# Design review of a minibinder against a Flavobacteriaceae peptidase M23 domain-containing protein

The starting design was a 79-residue minibinder that sat with its fifth strand and its helix against the target, a peptidase M23 domain-containing protein from Flavobacteriaceae. All structures and binding outcomes here were predicted, and none was measured.

Target sequence: MLYTIKISGGMIKDLEKTSHKSLIVKKVFILLFSVLTGCDSDEVDITPPVLSISPVAMDHVDSFIPFGAELSPIQKNPAIEYFTDQADVSVRSVSEGVVVDIRGNPNIDDYEIWGRPSDLSKWLIIYDHILNIEVSIGDQIAINQTIGTVGLNNRTELQINDNQNLAYCPLQFGTDSFTQQHLNFSENWCLEETVIP

Starting design: MREIEFDAVIDEETQSLKMMVSFETKDGEEKEFEVFSKGNNLMVYDAKNKKLLAVIPYDPDDYEDAFEKIASFIERVFM

The two are predicted to dock like this:
């Protein structure tokens, strides 16, 4: 038996524009790795990150946007984006590492937390859309350590970059536990292997 | 005027749900999604480019839950 159902619905969304800084962005990050001195074979740690746990408890996730999803005709998602069923859901570190930066977002009143597996790692682990930050730059962070809560609109993003500004689907670095947490929820977390952010 | 229109077909024999979902964004852009059930998930496709945009878990025994969750997602992301 086939049905057709037509429903009209909606809510007024009241999003006030934040008048904070309009944009001074990013030259600093790129220059971090332009240092080209002498004998540097041991200065960059190329060991891939190891992701052991989802950044939010999966039982609080009510939807996600996969890595590589087409956000616009010219932009693919460089992250996995998790949406939660409520505000103030804890965001936790997915891996061991160190906090290397904390940045305000230019167009929305939440934050990014940037980590590395180690100080000399080529890899970045970026948590975007975070509120109530519980860490500081320079902190060592442990797996499952709370770093804040989900950002505005009850969401947070997990992004894994190398030192050439290439983003990778996070499941490529997952332990069996990380992978199982995601696959028990759904398939289709990775629509691409890599994206240029 | 922020309305979300659903045009859904439910096949109870296969327990499948297919929707066309239309709405206007905050900026006045018309958007349309094709949504298909797959197990306990709604697979949300952009109707124009046919690419997967989002995945929304739902209760397959409660089709009203599907409409409510898609509406909530759209309101958070686009409206």
């Amino acid at each position: 038996m086939l049905y057709t159902i037509k429903i009209s619905g909606g809510m007024i969304k009241d999003l006030e524009k934040t008048s904070h800084k309009s944009l001074i962005v990013k030259k600093v990050f790129i220059l971090l790795f332009s240092v080209l001195t002498g004998c540097d074979s041991d200065e960059v740690d190329i060991t891939p990150p190891v992701l052991s746990i989802s950044p939010v408890a999966m039982d609080h996730v009510d939807s996600f946007i996969p890595f590589g999803a087409e956000l616009s005709p010219i932009q693919k998602n460089p992250a996995i984006e998790y949406f939660t069923d409520q505000a103030d859901v804890s965001v936790r570190s997915v891996s061991e590492g160190v906090v290397v930066d904390i940045r305000g977002n230019p167009n929305i009143d939440d934050y990014e937390i940037w980590g590395r597996p180690s100080d000399l790692s080529k890899w970045l682990i970026i948590y975007d859309h975070i509120l109530n930050i519980e860490v500081s730059i320079g902190d060592q962070i442990a797996i499952n350590q709370t770093i804040g809560t989900v950002g505005l609109n009850n969401r947070t993003e997990l992004q894994i970059n190398d030192n050439q500004n290439l983003a990778y689907c996070p499941l490529q670095f997952g332990t069996d536990s990380f992978t199982q947490q995601h696959l028990n929820f759904s398939e289709n977390w990775c629509l691409e292997e890599t994206v240029i952010p | 005027m922020r309305e979300i229109e659903f045009d859904a077909v439910i096949d109870e024999e296969t327990q499948s749900l297919k929707m066309m979902v239309s709405f206007e964004t905050k900026d006045g852009e018309e958007k349309e999604f094709e949504v298909f059930s797959k197990g306990n998930n709604l697979m949300v496709y952009d109707a124009k480019n046919k690419k997967l945009l989002a995945v929304i878990p739902y209760d397959p025994d409660d089709y009203e839950d599907a409409f409510e969750k898609i509406a909530s997602f759209i309101e958070r992301v686009f409206m």

On the fifth strand, binder Val55 paired backbone to backbone with target Phe64, while Ile56 and Pro57 lay against the target's Ser63, Asp62 and Phe185. The binder's helix gathered Phe73, Arg76 and Val77 around target Phe83, and its loop residues Asn49 and Lys51 met target Glu70.

1. The first variant was R2L+V9D. Neither binder Arg2, in a loop, nor Val9, on the first strand, had a steady target contact. Judged against the starting design, its predicted hold on the target was firmer, and it became the baseline. The pose shifted: binder Leu2 grazed target Leu2, Tyr3 and Thr4, and Asp9 grazed target Gly10, while binder Phe67 and Phe73 left target Ile5 and Phe83, respectively. Such light contacts did not explain the gain, and neither swap could be credited alone.

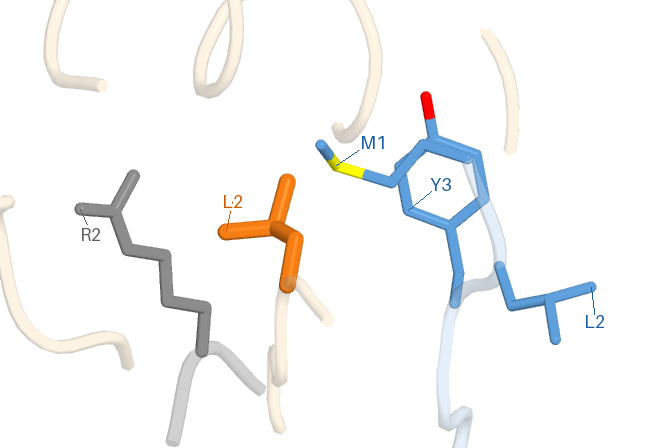
R2L near target Met1, Leu2 and Tyr3, with the old binder laid onto the new pose, the old side chain gray, the new one orange and target residues blue. Each close-up shows one of several predicted models, with close polar atoms joined by dashes; only those that persist from model to model count as bonds in the text.

2. V55I enlarged the binder strand residue that hydrogen-bonded to and rested against target Phe64. The sequence containing it was predicted to bind far more loosely, and the baseline stood. No reliable pose emerged. The extra carbon may have crowded the strand pairing in this particular baseline.

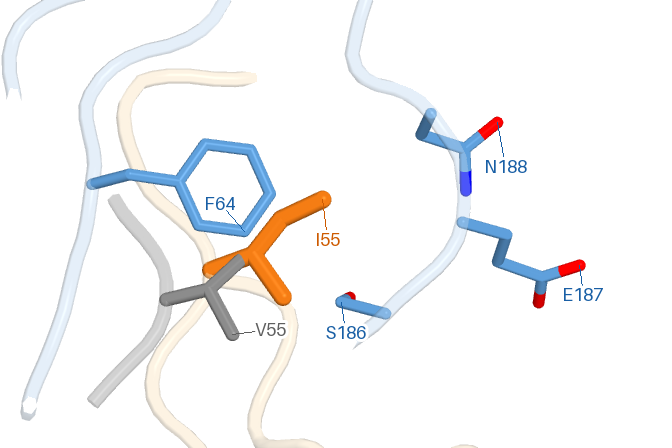
V55I with target Phe64, Ser186, Glu187 and Asn188.

3. I4H+T14L changed two binder loop residues: Ile4 brushed target Tyr3, Thr4 and Ile5, while Thr14 had no lasting contact. With this pair included, the binder was expected to underperform the baseline by a wide margin, and both swaps were dropped. It could not be placed with confidence, leaving it unclear whether the polar histidine, the hydrophobic leucine or both were responsible.

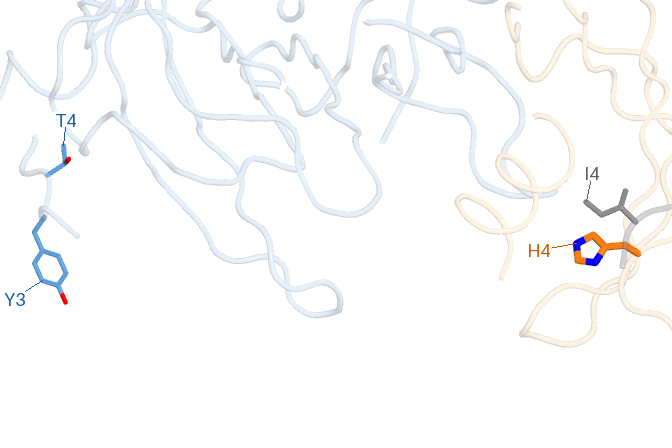
I4H beside target Tyr3 and Thr4.

4. V77A trimmed a binder helix residue that leaned on target Phe83. All told, the modelled variant bound much more strongly and became the baseline. In the shifted pose, Ala77 still met target Phe83, binder Phe73 regained its contact with that ring, and binder Lys51 no longer sat near the like-charged target Lys76. The smaller side chain probably let the helix settle better around the ring.

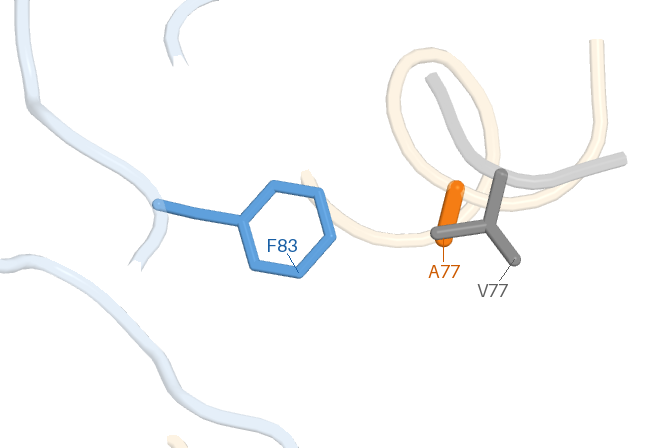
V77A next to target Phe83.

5. R76K altered the binder helix arginine that formed a salt bridge with target Asp62, lay against Phe83 and Asn153, and hydrogen-bonded to the Thr84 backbone. Against the baseline, the computed hold was neither firmer nor looser, so arginine stayed. Lysine kept those contacts and added a backbone hydrogen bond to target Arg155, suggesting that either long, positive side chain suited the site.

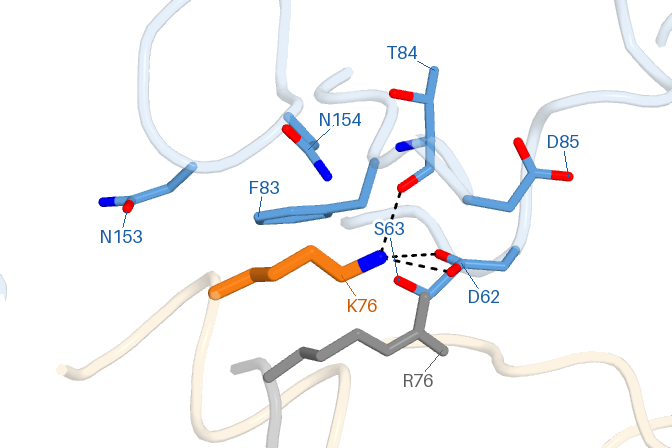
R76K among target Asp62, Phe83, Thr84 and Asn153.

6. I4V shortened the binder loop residue that now skimmed target Tyr3 and Ile5. The sequence containing it bound with essentially unchanged predicted tightness and was not carried forward. Val4 made no steady contact, so those glancing touches probably contributed little.

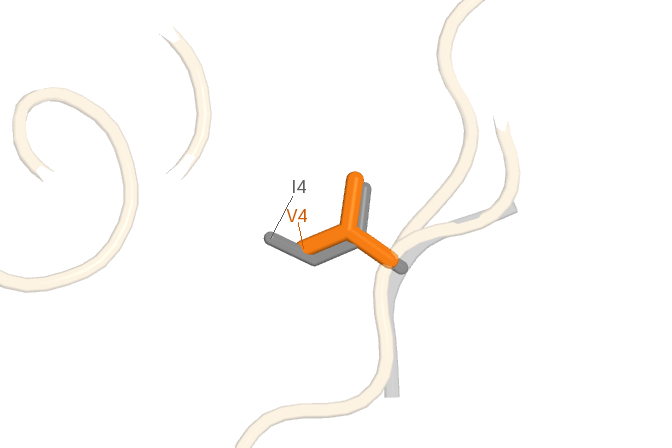
I4V with the old binder laid onto the new pose and no target residue close enough to draw.

7. I4V+F73I combined the same loop swap with one in the helix, where binder Phe73 nestled against target Ile65 and Phe83. With both included, the binder was predicted to fall far short of the baseline, which was retained. No dependable pose was found. Because I4V alone had been neutral, F73I was the likely cause; a shorter, branched side chain presumably could not cover the hydrophobic patch as the aromatic ring had.

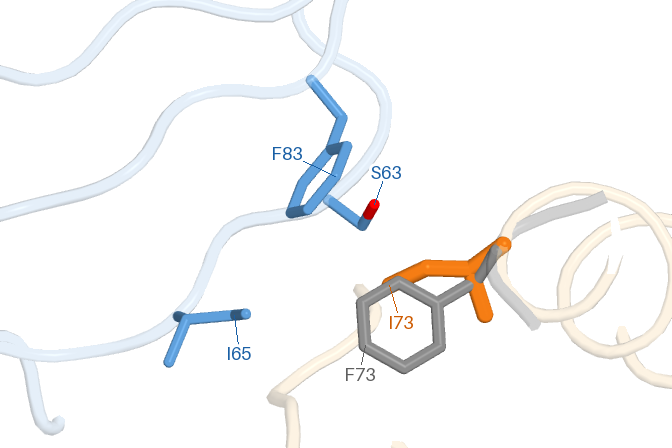
F73I with target Ser63, Ile65 and Phe83.

8. E5D shortened an acidic residue on the binder's first strand that had no stable target partner. Overall, the modelled variant bound about the same, and Glu5 stayed. The pose shifted and Asp5 just reached target Lys6, apparently too lightly for the opposite charges to matter.

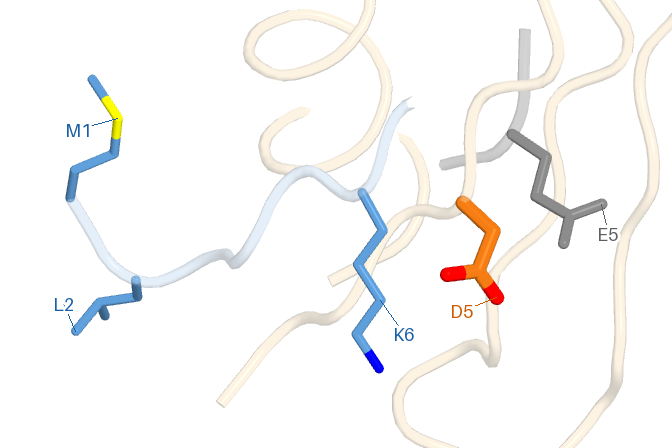
E5D near target Met1, Leu2 and Lys6.

9. P57K replaced the proline on the binder's fifth strand, which at this stage rested on target Phe185. Compared with the baseline, the predicted hold was firmer, and the swap was carried forward. In a shifted pose, Lys57 made a backbone-to-backbone hydrogen bond with target Asp62 and lay against both Asp62 and Phe185. Binder Asn41 moved its hydrogen bond from target Ser186 to the Phe185 backbone. Proline lacks an amide hydrogen, so the gain plausibly came from extended strand pairing more than from lysine's charge.

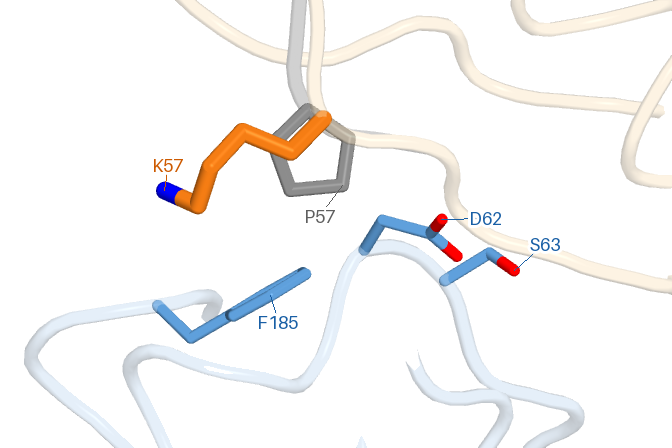
P57K beside target Asp62, Ser63 and Phe185.

10. R76K recurred on the new baseline, where binder Arg76 had its earlier contacts plus a backbone hydrogen bond to target Asn153. This sequence was computed to bind about as tightly and was set aside. The pose moved, and lysine made that backbone bond with target Arg155 instead while keeping the other contacts, seemingly an even trade.

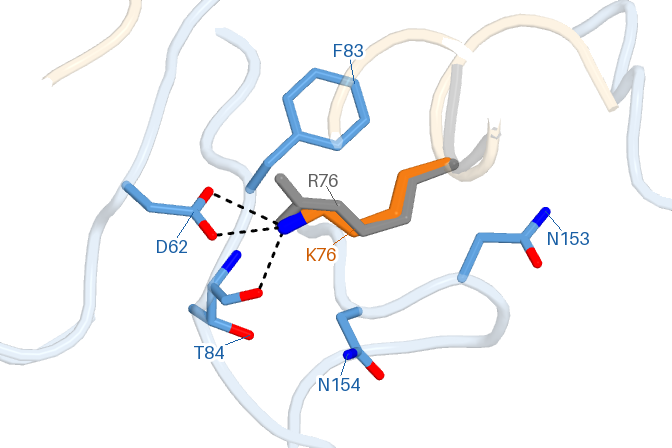
R76K with target Asp62, Phe83, Thr84 and Asn153, the old binder laid onto the new pose.

11. A54I added bulk to the binder's fifth strand, where Ala54 lightly touched target Phe64, Ile65 and Pro66. With it included, the binder was expected to track the baseline closely, and alanine stayed. Ile54 only grazed the same residues, so the added bulk apparently found no pocket to fill. Elsewhere, binder Phe73 gained contact with target Ser63, and binder Asn41 lost its bond to target Phe185.

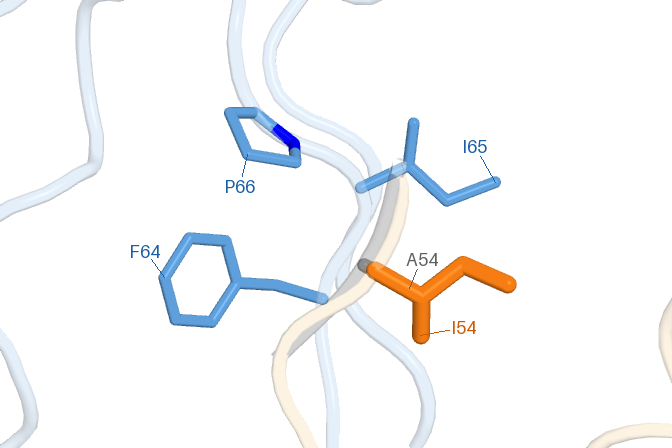
A54I near target Phe64, Ile65 and Pro66, the old binder laid onto the new pose.

12. F78L changed a binder helix residue with no consistent target contact. On balance, the variant was predicted to bind no differently and was not kept. Leu78 also stayed out of the interface, which probably explained the tolerance.

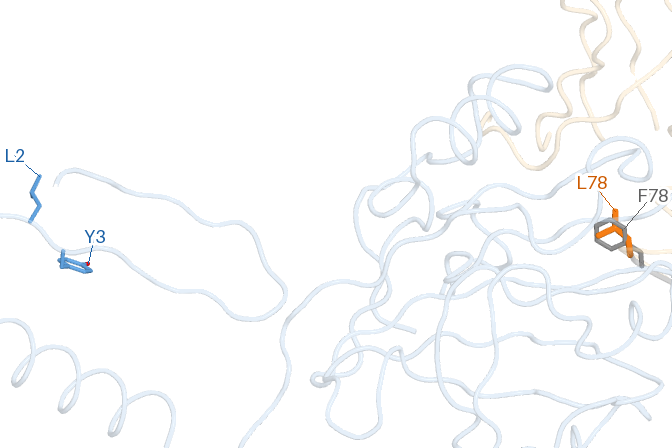
F78L with target Leu2 and Tyr3.

13. I10V+V55I changed binder Ile10, a first-strand residue without steady contacts, and Val55, still paired with target Phe64. Relative to the baseline, the modelled hold was about level, and neither swap was adopted. Val10 found no partner, while Ile55 kept the pairing in a shifted pose and also reached target Pro66. The contrast with variant 2 suggested that tolerance for isoleucine depended on context, although the roles of V77A, P57K and I10V could not be separated.

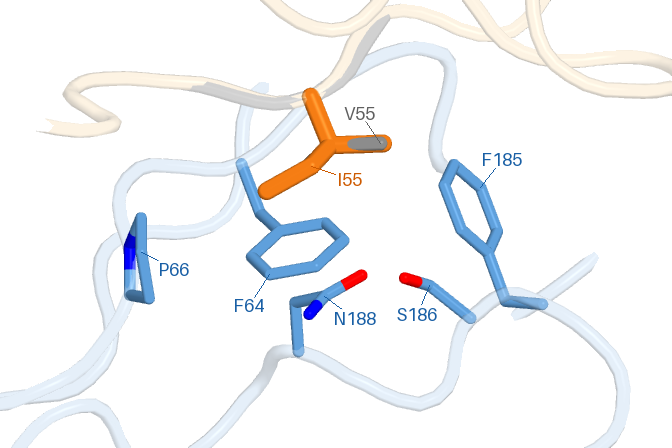
V55I among target Phe64, Pro66, Phe185, Ser186 and Asn188.

14. R76N put a shorter, neutral residue in place of the binder arginine that engaged target Asp62, Phe83, Thr84 and Asn153. The sequence containing it bound with much the same predicted tightness, and the baseline stood. Asn76 still lay against target Phe83 and Asn153 but lost the salt bridge and hydrogen bonds, which therefore seemed dispensable. Binder Lys69 took over from Lys57 in packing against target Asp62, perhaps offsetting the loss.

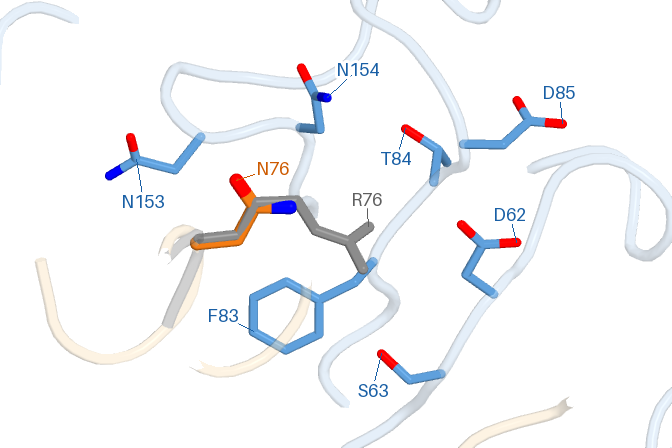
R76N among target Asp62, Phe83, Thr84 and Asn153.

15. I56D introduced a negative charge on the binder's fifth strand, where Ile56 pressed against target Ser63. With this swap, the binder was predicted to underperform the baseline badly, and isoleucine stayed. The pose shifted, but Asp56 still met Ser63, so contacts alone did not explain the drop. Aspartate is a poor strand former and costly to bury, and it may also have been repelled by target Asp62.

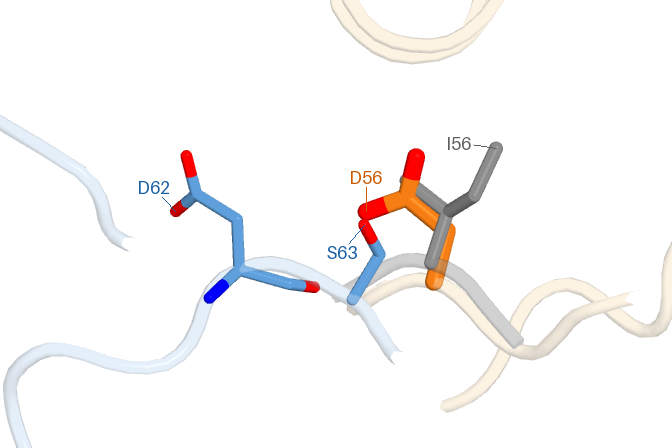
I56D beside target Asp62 and Ser63, the old binder laid onto the new pose.

The best design overall was variant 9, which carried R2L+V9D+P57K+V77A. Its interface was modelled with confidence, and it was predicted to bind far more strongly than the starting design.

Final design: MLEIEFDADIDEETQSLKMMVSFETKDGEEKEFEVFSKGNNLMVYDAKNKKLLAVIKYDPDDYEDAFEKIASFIERAFM

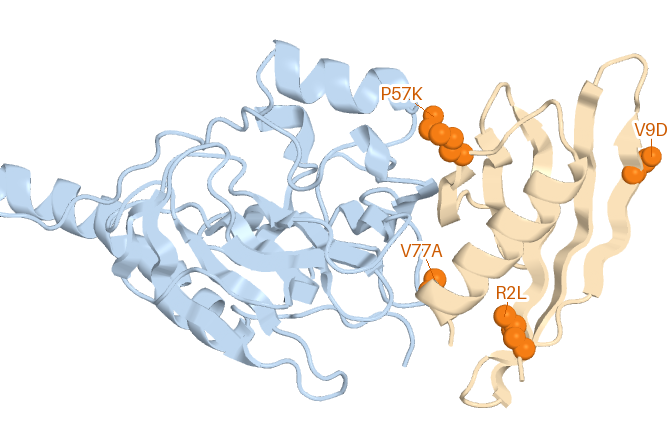
The whole final complex, with the target pale blue, the binder pale orange and side chains that differ from the start as orange spheres.

The predictions favored a binder strand paired with target Asp62 to Phe64: valine at binder position 55, a hydrophobic strand former such as isoleucine at 56, and a residue with a free backbone amide, here lysine, at 57. Over target Ile65 and Phe83, they favored a helix with an aromatic ring at 73 and a small side chain at 77, while 76 accepted arginine, lysine or asparagine. Binder Asn49 and Lys51 supplied polar contacts to target Glu70, and binder Met43 and Leu52 covered target Asn188, though none of these was varied. The choices to avoid were aspartate at 56, proline at 57, valine at 77, the I4H+T14L pair and, most likely, loss of the ring at 73. Isoleucine at 55 was a risk that brought no predicted gain.